# Designing a minibinder for uridine phosphorylase 1-like

The target is uridine phosphorylase 1-like, from Hexacorallia.

Target sequence: MSDEEEKQTIQFVKNPHLSSLEDDVLFHIGIKAKDGLKEPFGDVKFVCMGGSTDRIRQFAKFLQNELSDYLENEDKKEPKNLSNTDRYAVYKVGPALVINHGIGIPSLMVIMHETLKLLYHADAKDVTFFRIGTSGGLGLTPGTVVLTKSSMNALLEPYHEQIILGEVVKFPATLDDDLRKQLIECGKDTGIPMAEGHTMCTNDFYEGQGRLDGAFCDYTLEDKLIFLDKVHKAGVRNIEMESVCFAAMCNRAGVKAAILCVTLLDRLKGDQVHLKPEDHEDFQARPPKIVAGYIKKYLEEQAKSSSFLRNGNKRAKANM

Starting binder: SDDENDPNLSFLERVRALMRKRGRALGLEGKSSDEVWLALTPEERQATLDAIAEIMRASSEKEL

This is the structural model for those sequences.
């Protein structure tokens, strides 16, 4: 293995100061590097991030059922929360981590740093990241899953701004185009309506997205419509609160990433989320179903590669 | 033109034409779009938003 290939496989972090730590304590999930992370997490190939602890618990159970033919007996046990704190949950289902990020960029950044450090200490390789979420659509039927082409900040710029040591720093928020196309292919047979589009990421659910129904509003319906027309003309098809940071951190970490957010409403038709409970549950399950199909296809392809020798043994046994 | 369905009007021009039509129906001729909007019933507001969404769909060349 070349030095270039070895460097590529271990690059989740870019920080020379990590070697100065006696132990790396992942405070917000309560996991310590000194406890030995390679055995429990070294086989991780996928990170799936959703908003709430309850949603990702449900997804972990769903994913276990969908992948059951490809899991070892130990991986078929009831998924348990590996986090030792109550703000973030961590589940492992075979090669997949399923983690919540809460609402907004600050909550996401906390768990992204700790997840990337976890994978680094685990010596995981070739990991793909997914954000599976909800959003407000622009001219889309509610229940449509948007596959994000580019993630943009609220100024429609394709980067994430942070203030670091008192200075503004901009990070490109690029996503993997080939991964997006593969996810669309995996979703074709599900009956789930899909769209491709840009995703605008905002710091606020209300005024930051042009809603008229927040605690404060100093603009008019016409101001909202001018804004949403500009956003739509820029190629944006949904609005949410994490994507630009998620994309930028994945880019910095050198990992492939995709964003799949289902629309809960059309923002041109109102600001309130008015869904029957069964529709809300159905819609929220749609991005997870597409990602589960992608992971299942990966495991099927792995089984085909290893079954070449086993098919030879099966044929000999059957002839006996 | 004061026709929200006129294909030669921009999105905003069509929305303003629609709101003037709604205002005339309420006896609010010459009032701003916001004044007309605030005078609509909840049912009329939803119907107006549905019409606005259709205007945006029809005005966008990128969607067709």

Every structure and binding outcome here is a prediction, not a measurement.

## The three helices and the tail

Round 1. With D34T, S60L, K62E and E63L, does the binder hold the target more tightly or more loosely than the parent sequence, our best design so far?

Result: More loosely, by prediction. The parent's D34, in helix 2, rests against the target's T220, while its tail contributes little: S60 grazes the target's H232, and K62 and E63 have no steady partner. The variant has no reliable pose, leaving the cause unclear.

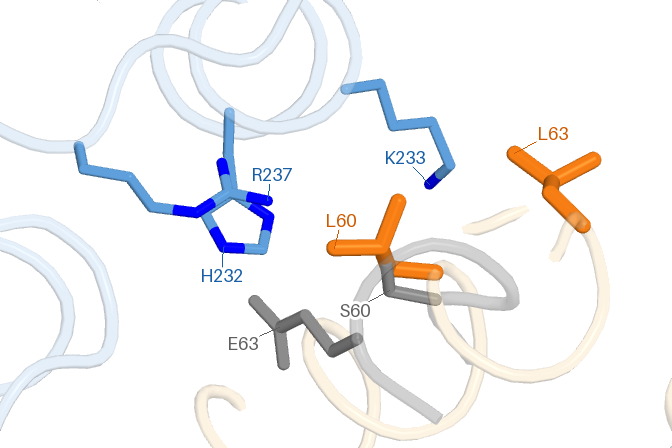
S60L and E63L near the target's H232, K233 and R237, with old side chains gray, new ones orange and target residues blue. Here and below, any dashes link polar atoms that lie close in one sampled model; the text goes by what most predictions agree on, which may be fewer bonds.

Round 2. Do L12Y, V15M, Q46N and L49Y reduce affinity?

Result: Yes, predicted affinity falls. In the parent, L12 packs against the target's E222 and I226, and V15 brushes its L225. In helix 3, Q46 hydrogen-bonds to the backbone of the target's K269, and L49 leans on that lysine. The variant cannot be placed confidently. Bulky tyrosines might crowd these spots, or the shorter asparagine might miss its bond.

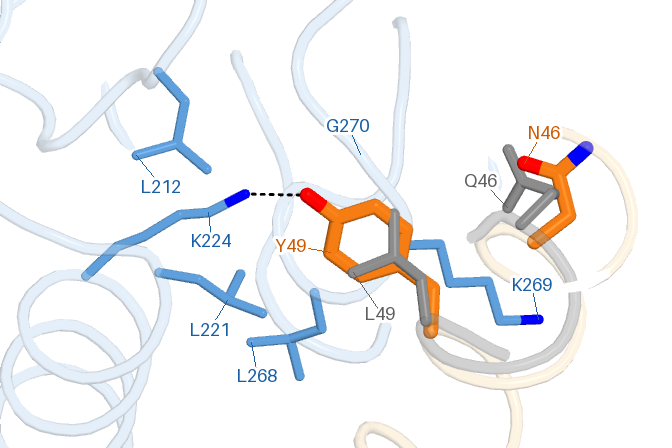
L49Y and Q46N near the target's L221, L268 and K269.

Round 3. How do V15Y, D34Q and E63F affect the binder?

Result: The variant is predicted to outperform the parent. Where valine hardly reached the target's L225, Y15 packs against both L225 and E222, plausibly filling a gap beside helix 1. Q34 retains the contact with the target's T220, and F63 has no steady partner. The pose also shifts, bringing the binder's R57 against the target's G139. No mutation earns sole credit, and all three carry forward.

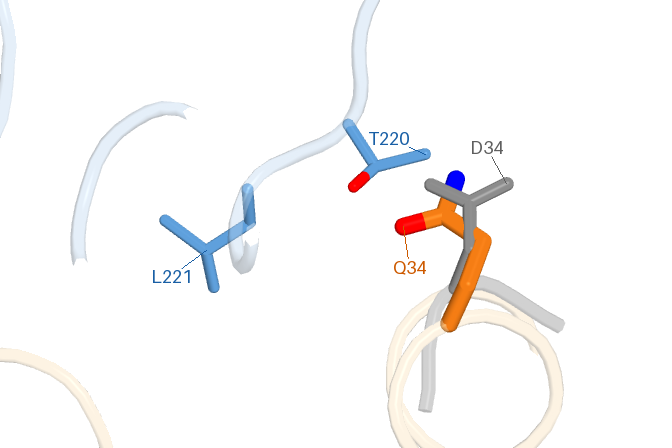
D34Q beside the target's T220 and L221.

## Helices 1 and 3

Round 4. Do Y15H, A53K and M56G tighten or loosen binding?

Result: The prediction is much looser binding. Besides replacing the tyrosine, these mutations alter two helix 3 contacts: A53 against the target's L268 and K269, and M56 against its L138, H232 and L268. No dependable pose emerges. Glycine strips away a greasy side chain and lysine puts positive charge near the target's K269, so either could contribute.

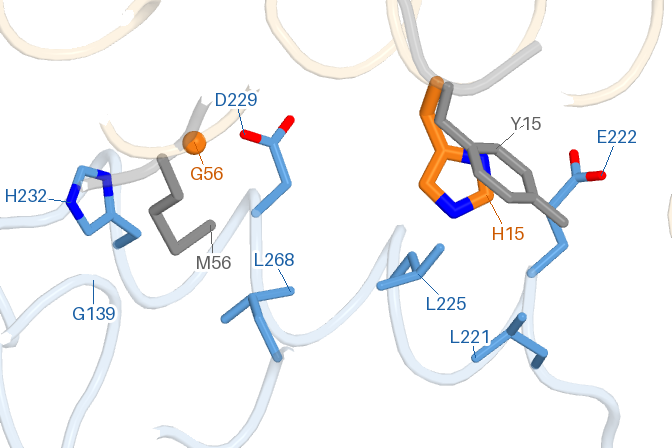
M56G and Y15H laid onto the parent's pose, near the target's E222, L225, H232 and L268.

Round 5. Do Y15V, Q34E, M56R and S59Q lower affinity?

Result: Yes, computed affinity drops sharply. Y15 reverts to valine, Q34 becomes acidic beside the target's T220, and S59, which skims the target's H232, grows longer. Arginine may suit the leucines around M56 poorly, but with four changes and no trustworthy pose, that is conjecture.

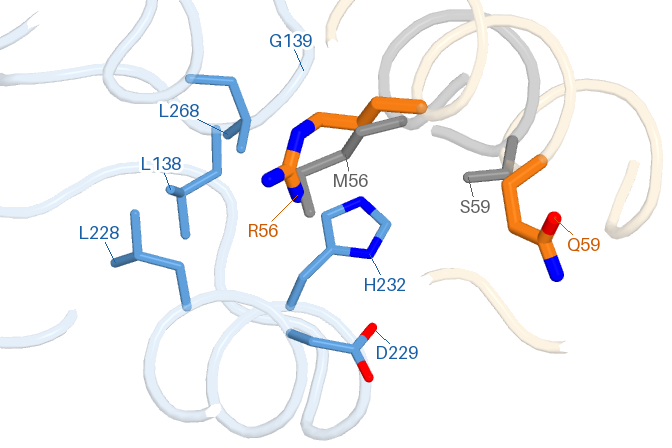
M56R and S59Q laid onto the parent's pose, near the target's L138, D229, H232 and L268.

Round 6. How does M56L fare alone?

Result: It probably underperforms the parent. Leucine keeps the contacts with the target's H232 and L268 but loses L138. In this setting, methionine's longer, flexible chain seems better able to span the patch.

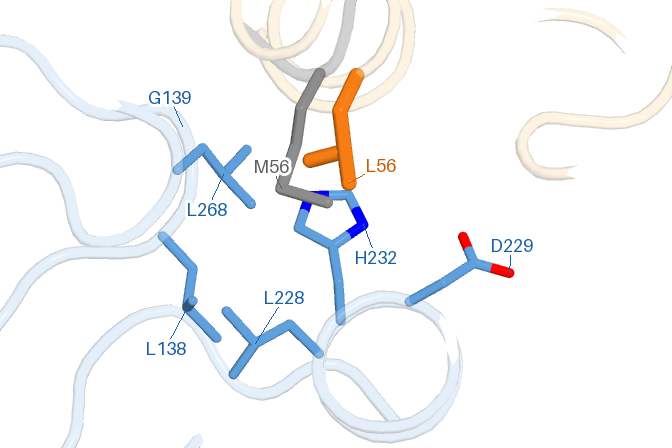
M56L among the target's L138, H232 and L268.

Round 7. Does F11L bind more tightly or more loosely?

Result: More tightly, in the model. In helix 1, F11 lies against the target's L225 and D229, whereas L11 touches only L225. Losing a contact does not explain the gain, though a smaller side chain might let the helices settle more comfortably. F11L joins the parent sequence.

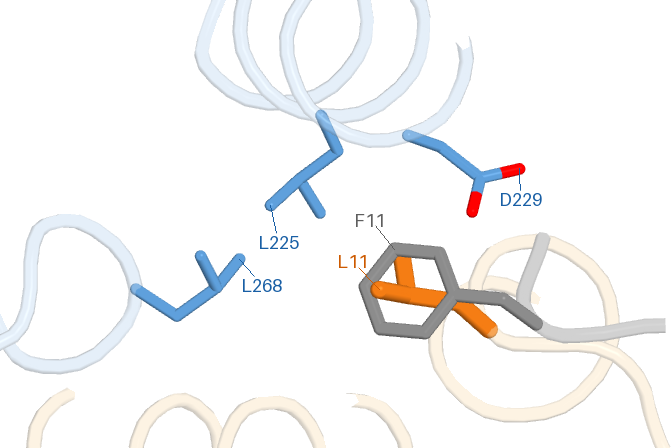
F11L beside the target's L225, D229 and L268.

## Helix 3 and the tail

Round 8. Do A53I, M56L and L64I reduce affinity?

Result: Yes, predicted affinity falls steeply. In the current parent, M56 also reaches the target's G139, and the tail's L64 packs against the target's I184 and M194, forming a backbone-to-backbone hydrogen bond with M194. The variant has no convincing pose. Isoleucine may be too bulky where A53 meets the target's L268 and K269.

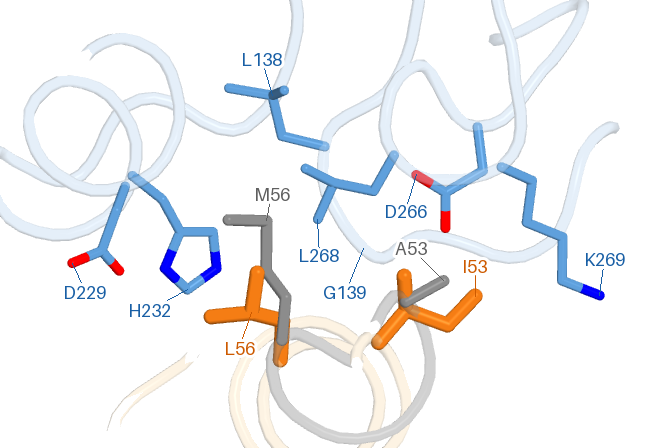
M56L and A53I near the target's L138, H232, L268 and K269.

Round 9. What is the effect of S10G, M56L and L64I?

Result: The variant probably falls short of the parent. Loop position 10 makes no steady contact either way. L56 loses the target's L138 and G139, while I64 gives up the backbone bond and only grazes the target's K188 and M194. The milder decline than in round 8 casts suspicion on A53I, although S10G also differs.

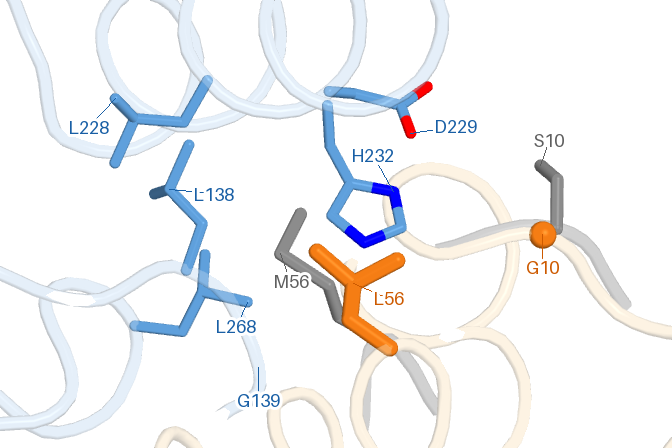
M56L and S10G, shown with the target's L138, G139, H232 and L268.

Round 10. With G23A, L38N, M56E and F63W, is binding tighter or looser?

Result: Far looser, by prediction. Binder positions 23 and 38 make no steady target contact. E56 hydrogen-bonds to the target's H232 but loses L138 and G139 and sits close to D229, where like charges probably repel. The parent's F63 now lies against the target's L140 and A195, and W63 keeps only A195. The binder's Q34 and L49 also lose contacts with the target's T220 and L221, respectively.

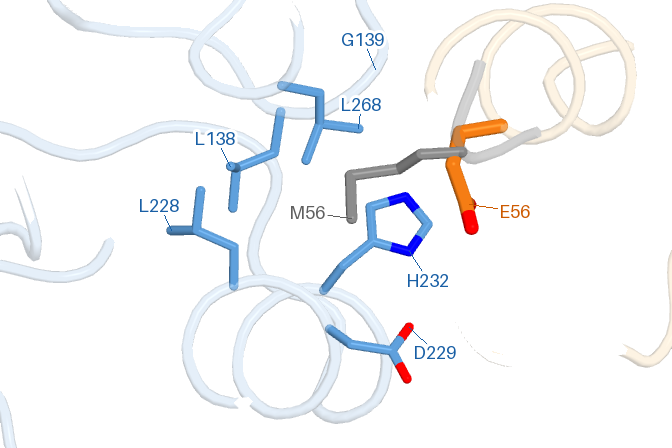
M56E near the target's D229, H232 and L268.

Round 11. Do D50L, R57L, S60A and L64V lower affinity?

Result: Yes, modelled affinity decreases. Helix 3 gains packing: L50 settles against the target's K269, and L57 adds the target's H232 and L268 to its G139 contact. However, A60 cannot make serine's hydrogen bond to H232, and V64 loses its hold on the target. The pose shifts, taking M56 off the target's L138 and G139. The extra hydrophobic contacts apparently fail to cover those losses.

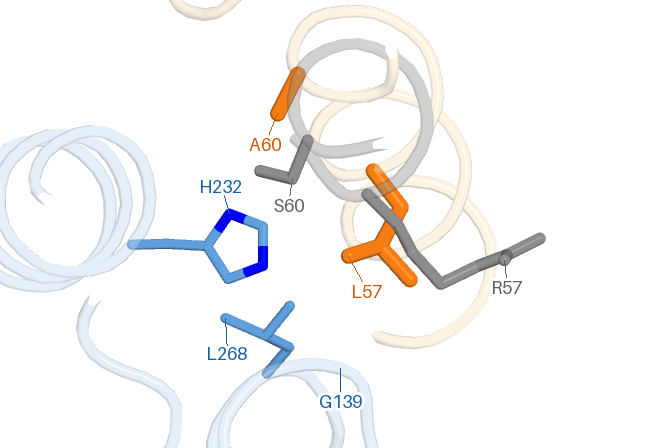
R57L and S60A near the target's G139, H232 and L268, with the old binder laid onto the new pose.

Round 12. How does A53G compare with the parent?

Result: It probably matches the parent, which stays in place. Without the methyl group, G53 only skims the target's D266, L268 and K269. Other contacts rearrange, perhaps compensating: the binder's E54 meets the target's K269, and L11 trades the target's L225 for packing and a backbone hydrogen bond with D229.

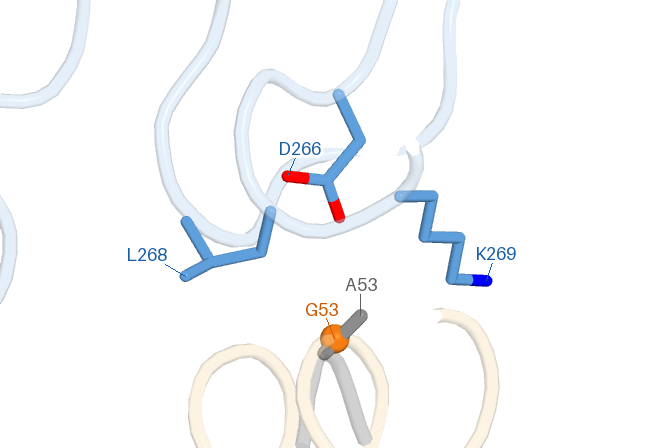
A53G beside the target's D266, L268 and K269.

## Helix 1, helix 3 and the tail

Round 13. Does Y15R bind more tightly or more loosely?

Result: Much more loosely, the prediction says. The parent's Y15 covers the target's L221, E222 and L225. Arginine could in principle pair with E222, yet the variant has no credible pose. This single change suggests that a broad ring against the two leucines is worth more than a complementary charge.

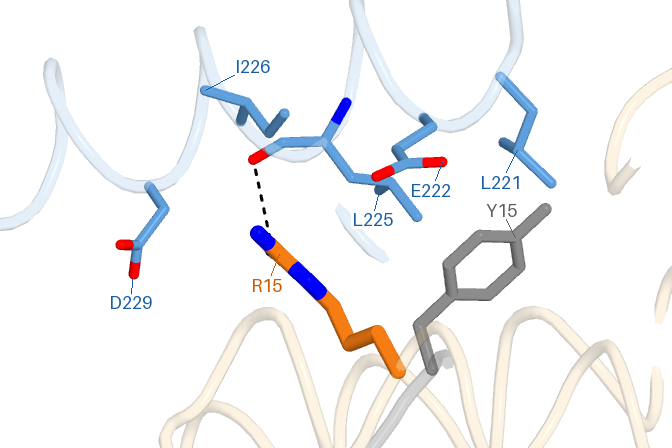
Y15R near the target's L221, E222 and L225.

Round 14. Do R16L, M56L, S60N and K62V reduce affinity?

Result: No, predicted affinity rises greatly. S60 hydrogen-bonded only to the target's H232. N60, whose amide both donates and accepts, bonds to the target's H232, R237 and the backbone of L138 and G139, and packs against L140. V62 meets the target's P193, where lysine had no steady contact, and L56 retains the target's L138, H232 and L268.

L16 gives up arginine's salt bridge to the target's E222, which gains a hydrogen bond from the binder's S33. The N60 network is a plausible driver and may offset the earlier cost of M56L, but no variant isolates it. All four mutations are kept.

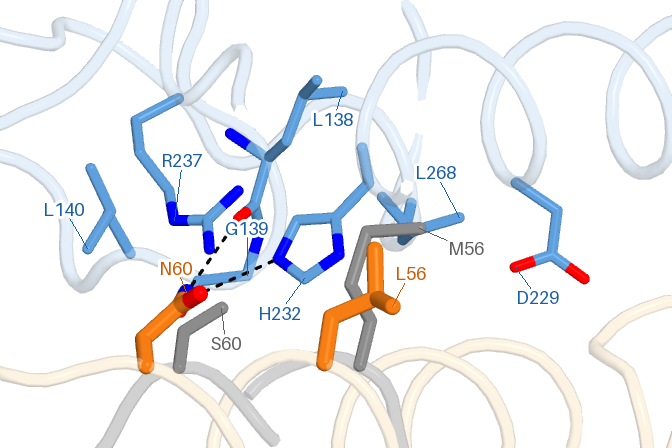
M56L and S60N among the target's L138, G139, L140, H232, R237 and L268.

## What this target wants

The round 14 design is the best overall, with a confidently modelled interface and much better predicted binding than the start.

Final binder: SDDENDPNLSLLERYLALMRKRGRALGLEGKSSQEVWLALTPEERQATLDAIAEILRASNEVFL

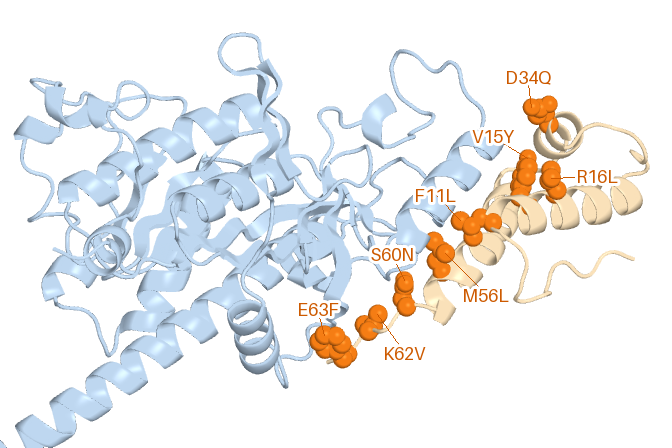
The final complex, with the target pale blue, the binder pale orange and side chains that differ from the start as orange spheres.

Along the target's L221 to D229 stretch, the predictions favor an aromatic Y15, leucine over phenylalanine at binder position 11, and hydrophobic support from L12, W37 and I52. The salt bridge from R16 appears dispensable.

Around the target's L268 and K269, the best design keeps Q46's hydrogen bond and L49's packing. Binder position 53 seems to need a small residue, and position 56 a hydrophobic one that reaches the target's L138.

In the tail, the predictions favor a polar N60 between hydrogen-bond partners, followed by hydrophobic V62, F63 and L64. V62 and L64 rest on the target's P193, while F63 packs against its I184, M194, A195 and E196 and pairs backbones with M194.

The clearest thing to avoid is arginine at binder position 15. Charge or glycine at 56, bulk at 53, and isoleucine or valine at 64 also look unfavorable, though each was tested only alongside other mutations.